Our target was a STAS/SEC14 domain-containing protein from Sulfitobacter: MIAIEELAPQTLRLHLTGNIAATDLDVLEARLDPYLADEGSVNAVIELSEPSQMDCPTAENAVSQRLLAQLDKLGRVAIVGGQDALPDFVQALDAIMPPGQLGHFDLSEWQTAQHFASGPH

Our starting binder was this nanobody: QVQLQESGGGLVQAGGSLRLSCAASGSTSNIFFMGWYRQAPGKEREQVAGIFSGGWTHYADSVKGRFTISRDNDTVYLQMNSLKPEDTAVYYCAAKPRVDSWYSLRNHYWGQGTQVTVSS

Folding the sequences together gives this model.
């Protein structure tokens, strides 16, 4: 499930929980399209709550591939979650994004995460 | 400690093909991602293609359908077909290891680059 809200102009909050379905990705894509029109950009704070599709994308995991492809269109991304584990999906996103565009924060650092995502490109 | 050695660059006519190779050595058992980036004069370095340890491939929109990335153990290949003058750049191999924690995330390891020149 993906819950989506606008935190600020050009900055979204994405809350990823449990299983991510193809319909969640349809909604996310539709929400991103207006920001990306005319070579625009949008940033995100992504909160992770144990989603099951956070493994490394494989040829057989079309949902994870599609999610990664959508998130790669974002400008700055702040991941909010626990620091003891690093999901393979997040490592994949870090590998394909430009250096310095992805940051990680714990829940106590929410305001810092929002500032990171809303900062300049 | 990963070292990357590129080969296969050169001069080719528009519409032609080239195949780039990148061999990884050193501490390679932990490589999670390998890929190709390029930098044209006066432009920022951009991703061209990447391949993950799980076999998933990712391509820039500008090369989809023309370029194919593949991997054999610790060597990655970029087959470049239907080349255009706009593909002229220095092509860099990159790699990232898998890590256990956010604190351990590293920037890419980079190769030295190989020149690709596409004449019109």
């Amino acid at each position: 499930m993906i819950a989506i809200e606008e935190l600020a102009p050009q900055t979204l909050r994405l809350h990823l929980t449990g299983n991510i379905a193809a319909t969640d990705l349809d909604v996310l894509e539709a929400r991103l399209d207006p920001y990306l029109a005319d070579e625009g950009s949008v940033n995100a704070v992504i909160e992770l709550s144990e989603p099951s599709q956070m493994d490394c994308p494989t040829a057989e995991n079309a949902v994870s591939q599609r999610l990664l492809a959508q998130l790669d269109k974002l400008g700055r991304v702040a991941i909010v979650g626990g620091q003891d584990a690093l999901p393979d999906f997040v490592q994949a996103l870090d590998a394909i994004m430009p250096p310095g565009q992805l940051g990680h924060f714990d829940l106590s650092e929410w305001q810092t995460a929002q500032h990171f995502a809303s900062g300049p490109h | 400690q990963v070292q990357l050695q590129e080969s296969g660059g050169g001069l080719v006519q528009a519409g032609g093909s080239l195949r780039l190779s990148c061999a990884a050595s050193g501490s390679t058992s932990n490589i999670f991602f390998m890929g190709w980036y390029r930098q044209a004069p006066g432009k920022e370095r951009e991703q061209v293609a990447g391949i993950f340890s799980g076999g998933w491939t990712h391509y820039a929109d500008s090369v989809k359908g023309r370029f194919t990335i593949s991997r054999d153990n610790d060597t990655v290949y970029l087959q470049m077909n239907s080349l255009k003058p706009e593909d002229t750049a220095v092509y860099y191999c990159a790699a990232k290891p898998r890590v256990d924690s956010w604190y351990s995330l590293r920037n890419h390891y980079w190769g030295q680059g190989t020149q690709v020149t596409v004449s019109s």

Residues are numbered sequentially along each chain, without an antibody numbering scheme. Every structure and outcome here was computed rather than measured, so treat them as likely but unverified.

The site centred on the target's helical stretch from D88 to I96. Binder residues F32, F33 and F52 covered target Q91, A92, A95 and I96, while binder K96 and R98 formed salt bridges with target D94 and D88, respectively. From CDR2, binder W56 lay against target Q65 and L68, and binder H58 reached target D72. From CDR3, binder W102 settled among target I79, L86, V90 and H104.

## Mutant 1: CDR1 and CDR3

As a result of F33→I/R106→Q, predicted affinity decreased. Binder F33 had rested on target A95, whereas binder R106 had no lasting partner. A flat ring may cover a small alanine better than a branched isoleucine can, but the mutant could not be placed reliably, so that remained a guess.

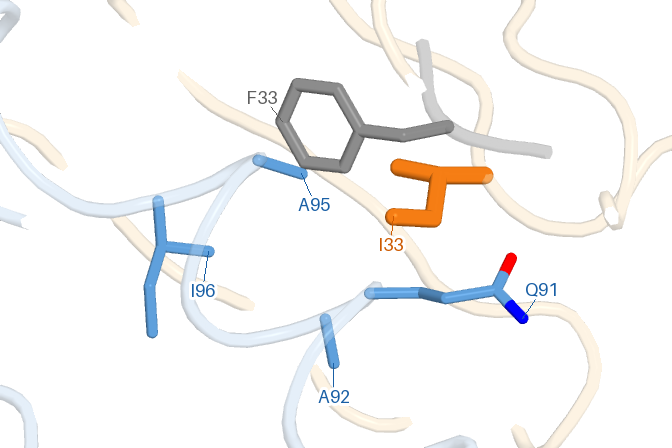
F33→I near target Q91, A92, A95 and I96, with the old side chain gray, the new one orange and target residues blue. The close-ups each come from a single predicted structure, whose polar contacts are dashed; the description keeps to bonds found in a majority of the models.

## Mutant 2: positions 102 and 105

Swapped into the parent sequence, W102→E/L105→Y impaired modelled binding. Binder W102 had filled a largely hydrophobic patch and hydrogen-bonded to target H104, while binder L105 met target L86 and D94. No dependable complex emerged, though a charged glutamate would plausibly be costly to bury in that patch.

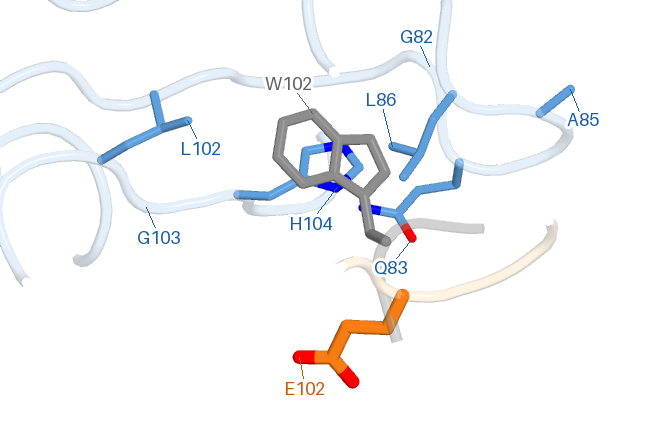
W102→E beside target L86, L102 and H104.

## Mutant 3: three CDR3 changes

Adding R98→N/W102→L/L105→R was expected to make binding much weaker. The changes removed the charge paired with target D88 and replaced two nonpolar partners of target L86. Keeping binder position 102 hydrophobic did not rescue the combination, and with the binding geometry uncertain, no one change could be blamed.

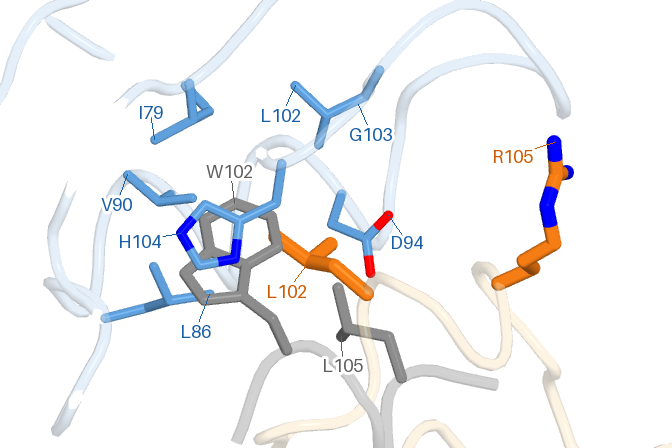
W102→L/L105→R with target I79, L86, V90 and D94.

## Mutant 4: positions 97 and 98

With P97→H/R98→N, computed affinity fell. Binder P97 had only grazed target Q91, but binder R98 had paired with target D88, and neutral asparagine cannot form a salt bridge. That offered a possible explanation, although the new contacts were unresolved.

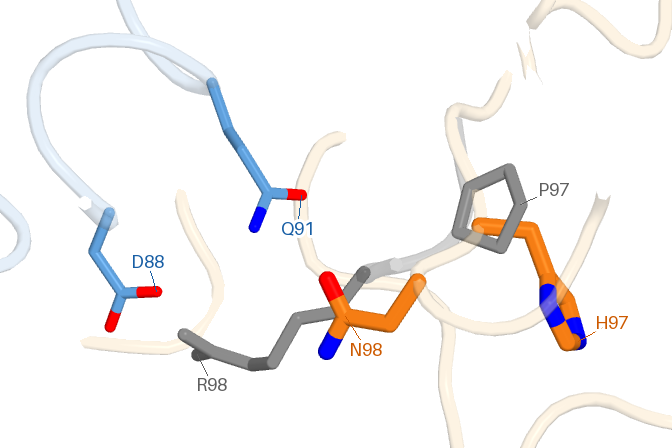
P97→H/R98→N laid onto the parent's pose, near target D88 and Q91.

## Mutant 5: positions 32, 97 and 98

Introducing F32→V/P97→W/R98→V into the parent sequence hurt predicted binding. The charge facing target D88 was again removed, along with the ring covering target Q91 and A92. Either loss, or the bulky new tryptophan, might have mattered; there was no trustworthy structure to consult.

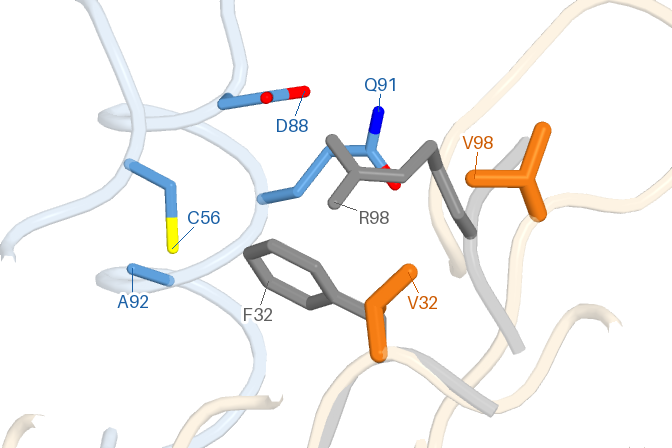
F32→V/R98→V overlaid on the parent's pose, with target C56, D88, Q91 and A92.

## Mutant 6: two nonpolar exchanges

Adding F32→I/V99→L was predicted to weaken binding. Binder V99 had hydrogen-bonded to target Q91 through its backbone, which leucine could in principle also do. Isoleucine may have fitted poorly where binder F32 had met target Q91 and A92, but the mutant's placement was uncertain. The starting design remained the parent sequence.

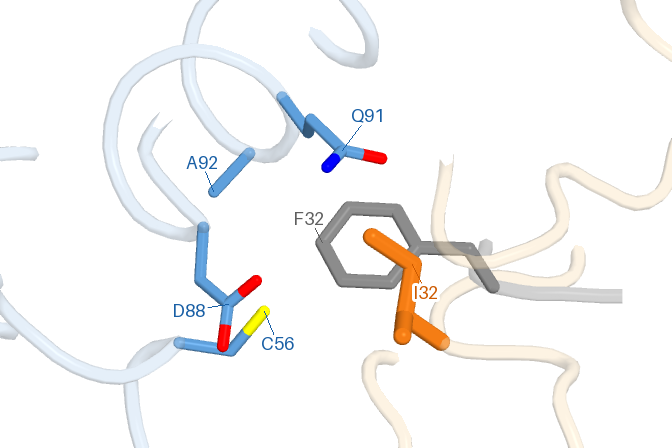
F32→I next to target C56, D88, Q91 and A92.

## Mutant 7: positions 58 and 97

As a result of H58→R/P97→L, predicted affinity increased. Binder H58 had hydrogen-bonded to target D72; arginine made this a salt bridge and kept the contact with target I96. Binder L97, like the proline, only brushed target Q91. A dependable positive charge facing an aspartate seemed the likelier cause, though neither change was tested alone. Both were carried forward.

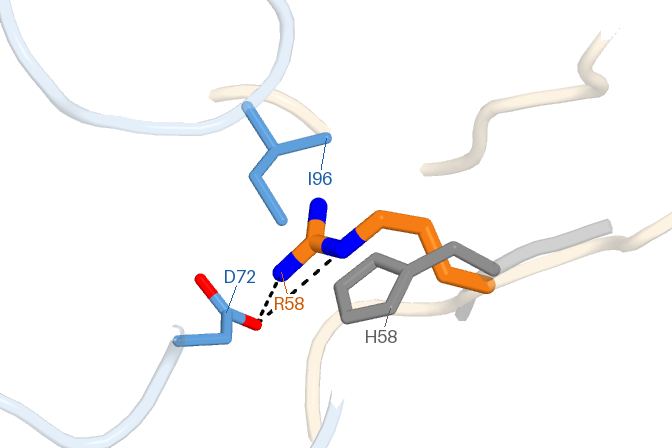
H58→R with target D72 and I96.

## Mutant 8: three aromatic side chains

Swapped into the new parent sequence, W56→Y/R58→Y/S101→F severely impaired modelled binding. Binder W56 had spanned target P57, T58, Q65 and L68, and binder S101 had skimmed target L86. Tyrosine could not keep the salt bridge to target D72, a plausible cost, but where the new rings sat was unclear.

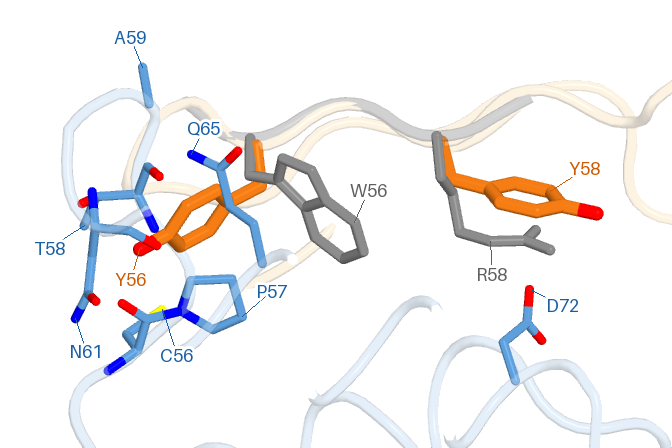
W56→Y/R58→Y laid onto the parent's pose, near target P57, T58, Q65 and D72.

## Mutant 9: positions 56 and 106

Adding W56→M/R106→H was expected to tighten binding. Methionine kept target Q65 and L68 but gave up target P57 and T58. Binder H106 lightly touched target D94, where arginine had held no stable contact. Flexible methionine may have suited the helix surface, but these contacts did not clearly explain the gain. Both changes joined the parent sequence.

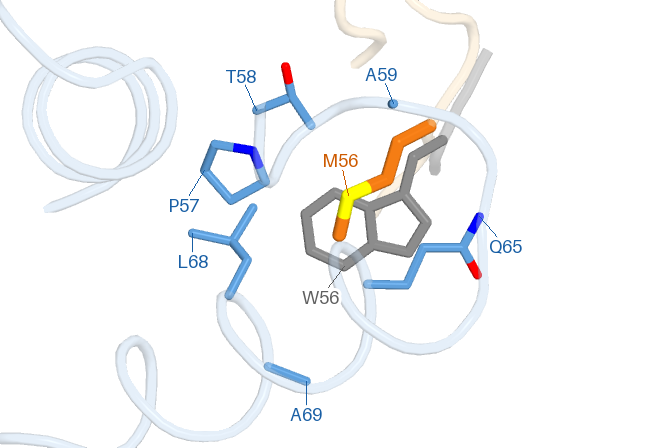
W56→M beside target P57, T58, Q65 and L68.

## Mutant 10: positions 33 and 101

Following F33→G/S101→R, computed affinity dropped sharply. Binder F33 had covered target A95 and I96, and glycine, having no side chain, lost both. Binder R101 skimmed target L86 as serine had. Elsewhere, binder L105 lost target L86, while binder F32 and H106 gained contacts with target D88 and D94, respectively. Uncovering the nonpolar helix surface was probably the main cost.

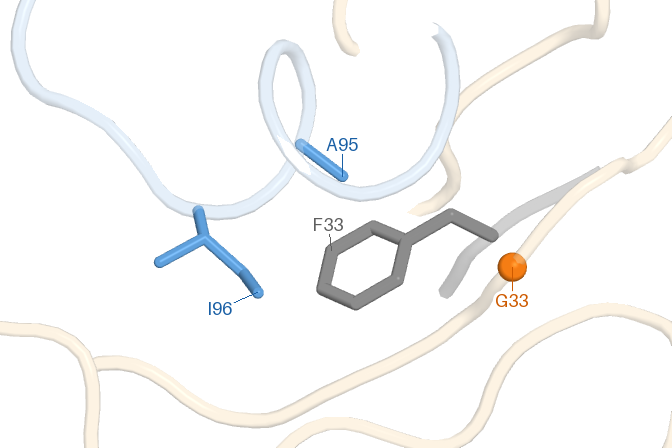
F33→G with target A95 and I96.

## Mutant 11: one change in each CDR

Placed in the parent sequence, F33→Y/G55→S/R98→K left predicted binding about the same. Tyrosine still covered target A95 and I96, lysine still paired with target D88, and binder position 55 still had no regular partner. Preserving the ring and the charge apparently sufficed. These changes were not kept.

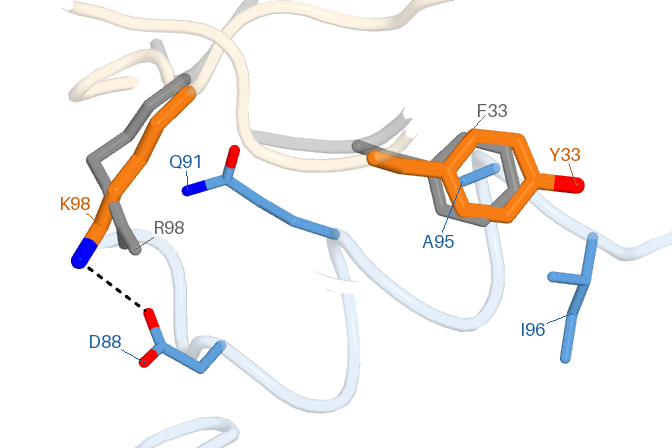
F33→Y/R98→K near target D88, Q91, A95 and I96.

## Mutant 12: positions 30, 32 and 107

Adding N30→S/F32→L/N107→R was predicted to strengthen binding. Leucine kept target Q91 and traded target A92 for C56. Binder positions 30 and 107 had no persistent contacts before or after, but binder K96 now leaned on target Q91, and binder H106 settled against target D94.

Leucine branches farther from the backbone than the valine and isoleucine tried earlier, so its shape may have fitted better, though each came with other changes. All three changes entered the parent sequence.

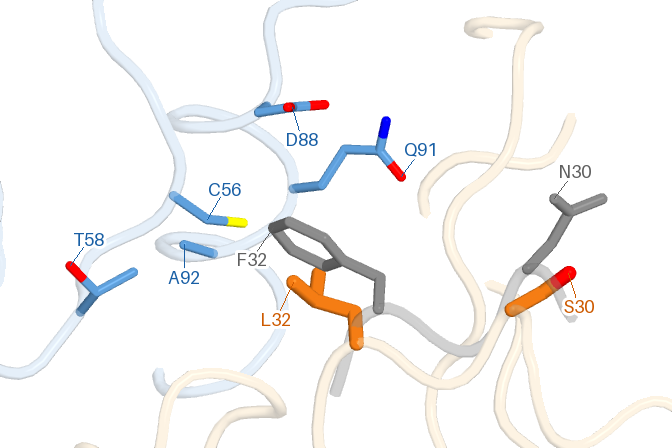
N30→S/F32→L with target C56, T58, Q91 and A92.

## Mutant 13: positions 58, 98 and 100

As a result of R58→F/R98→D/D100→W, modelled affinity fell steeply. Phenylalanine could not form the salt bridge to target D72. Binder R98 by then only brushed target C56, D88 and Q91, but an aspartate there might have repelled target D88. Binder D100 had made just a glancing contact with target L86. Without a credible complex, these explanations stayed tentative.

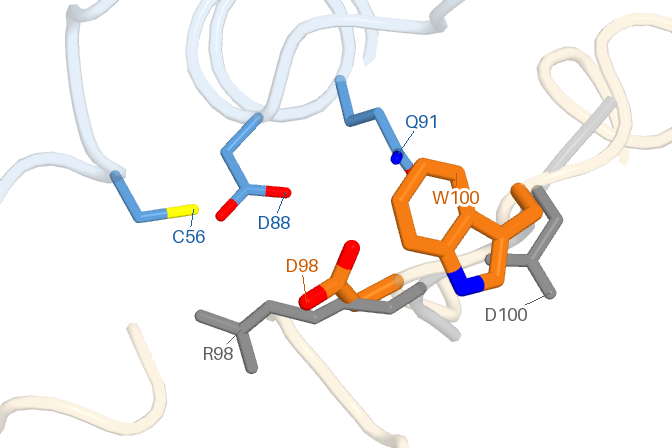
R98→D/D100→W overlaid on the parent's pose, beside target C56, D88 and Q91.

## Mutant 14: positions 99 and 102

Swapped into the parent sequence, V99→I/W102→F greatly impaired predicted binding. In the parent, binder W102 nestled among target L48, I79, G82, L86, P87, V90 and H104, with hydrogen bonds to the backbone of target G82 and A85. Phenylalanine, smaller and lacking the indole NH, merely grazed target Q83 and L86.

Binder I99 kept the backbone hydrogen bond to target Q91, pointing to the lost tryptophan as the likelier cause. Binder L32, F52 and L105 also lost contacts, although binder H108 gained a hold on target A95.

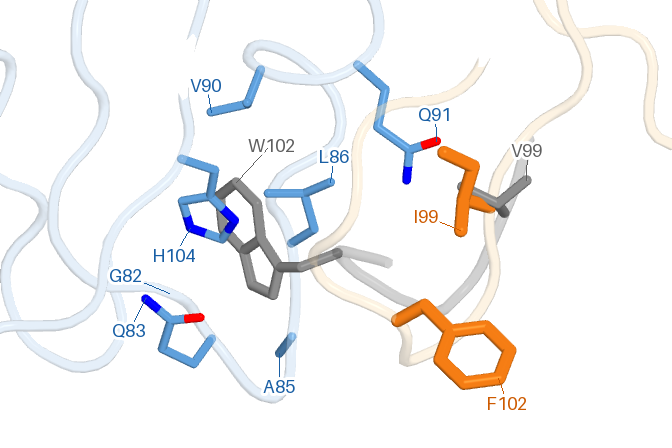
V99→I/W102→F among target G82, L86, V90, Q91 and H104.

## Mutant 15: the same pair again

Adding V99→W/W102→N was expected to make binding far weaker. Binder W99 kept the backbone bond to target Q91 and lay against target L86 and Q91. However, binder N102 held no lasting contact, and binder L105 lost target L86 and V90. A tryptophan elsewhere in the loop apparently could not replace the one in the hydrophobic patch.

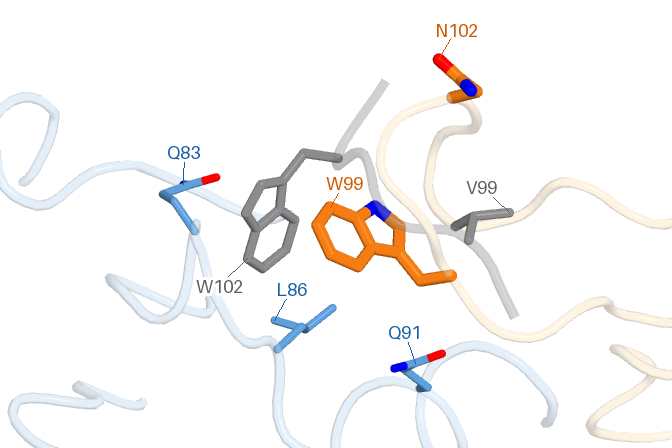
V99→W/W102→N near target Q83, L86 and Q91, with the parent laid onto the mutant's pose.

## Mutant 16: two glutamines

With R98→Q/W102→Q, computed affinity decreased greatly. The mutant's position on the target was unresolved. Because binder R98 had been peripheral in this parent sequence, the likelier cost was putting a small polar amide where binder W102 had engaged so much nonpolar surface.

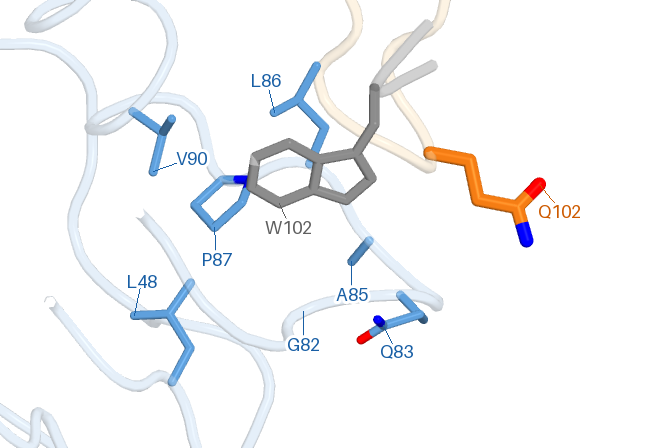
W102→Q laid onto the parent's pose, with target L48, G82, L86 and V90.

## Mutant 17: positions 33 and 58

Introduced into the parent sequence, F33→Y/R58→P badly impaired modelled binding. Tyrosine again covered target A95 and I96, but proline lost the salt bridge to target D72 and scarcely reached target I96. Binder L32 lost target C56, and a hydrogen bond to the backbone of target A95 passed from binder Q47 to Y37. Since tyrosine was tolerated in mutant 11, proline was the stronger suspect.

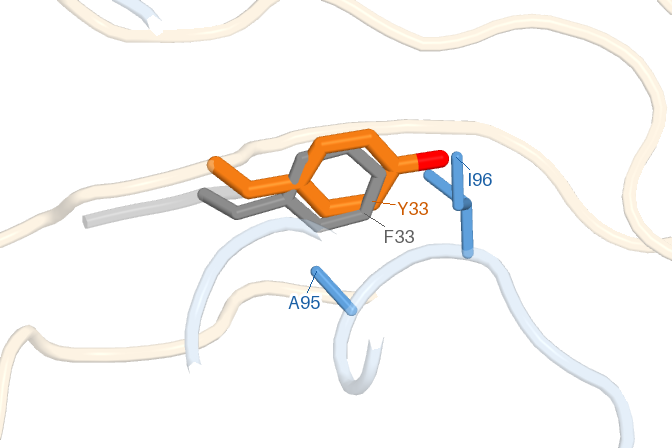
F33→Y beside target A95 and I96.

## The final design

The best design was mutant 12: QVQLQESGGGLVQAGGSLRLSCAASGSTSSILFMGWYRQAPGKEREQVAGIFSGGMTRYADSVKGRFTISRDNDTVYLQMNSLKPEDTAVYYCAAKLRVDSWYSLHRHYWGQGTQVTVSS

It carried N30→S/F32→L/W56→M/H58→R/P97→L/R106→H/N107→R and was predicted to bind far better than the start, with moderate confidence in its interface.

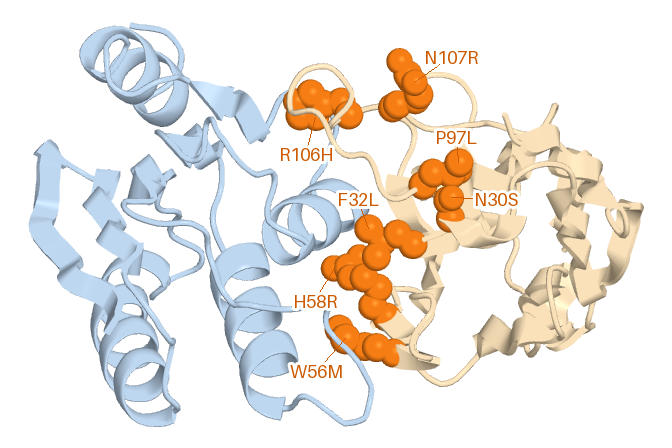
The whole final complex, with the target pale blue, the binder pale orange and side chains that differ from the start as orange spheres.

So what did this target want? The predictions favored tryptophan at binder position 102, filling the patch around target L86 and V90 while hydrogen-bonding to nearby backbone, and arginine at binder position 58, pairing with target D72. They also favored an aromatic ring at binder position 33 over target A95 and I96.

Around these, the favored design placed binder L32 against target C56 and Q91, binder M56 against target Q65 and L68, and binder L105 and H106 beside target D94. Binder F52 on the helix and the salt bridge from binder K96 to target D94 also supported the interface, but were never varied.

Every mutant combined changes, so these preferences remained inferences. Within that limit, the predictions argued against shrinking binder W102, even to phenylalanine, against stripping the ring from binder position 33, and against giving up the positive charge facing target D72.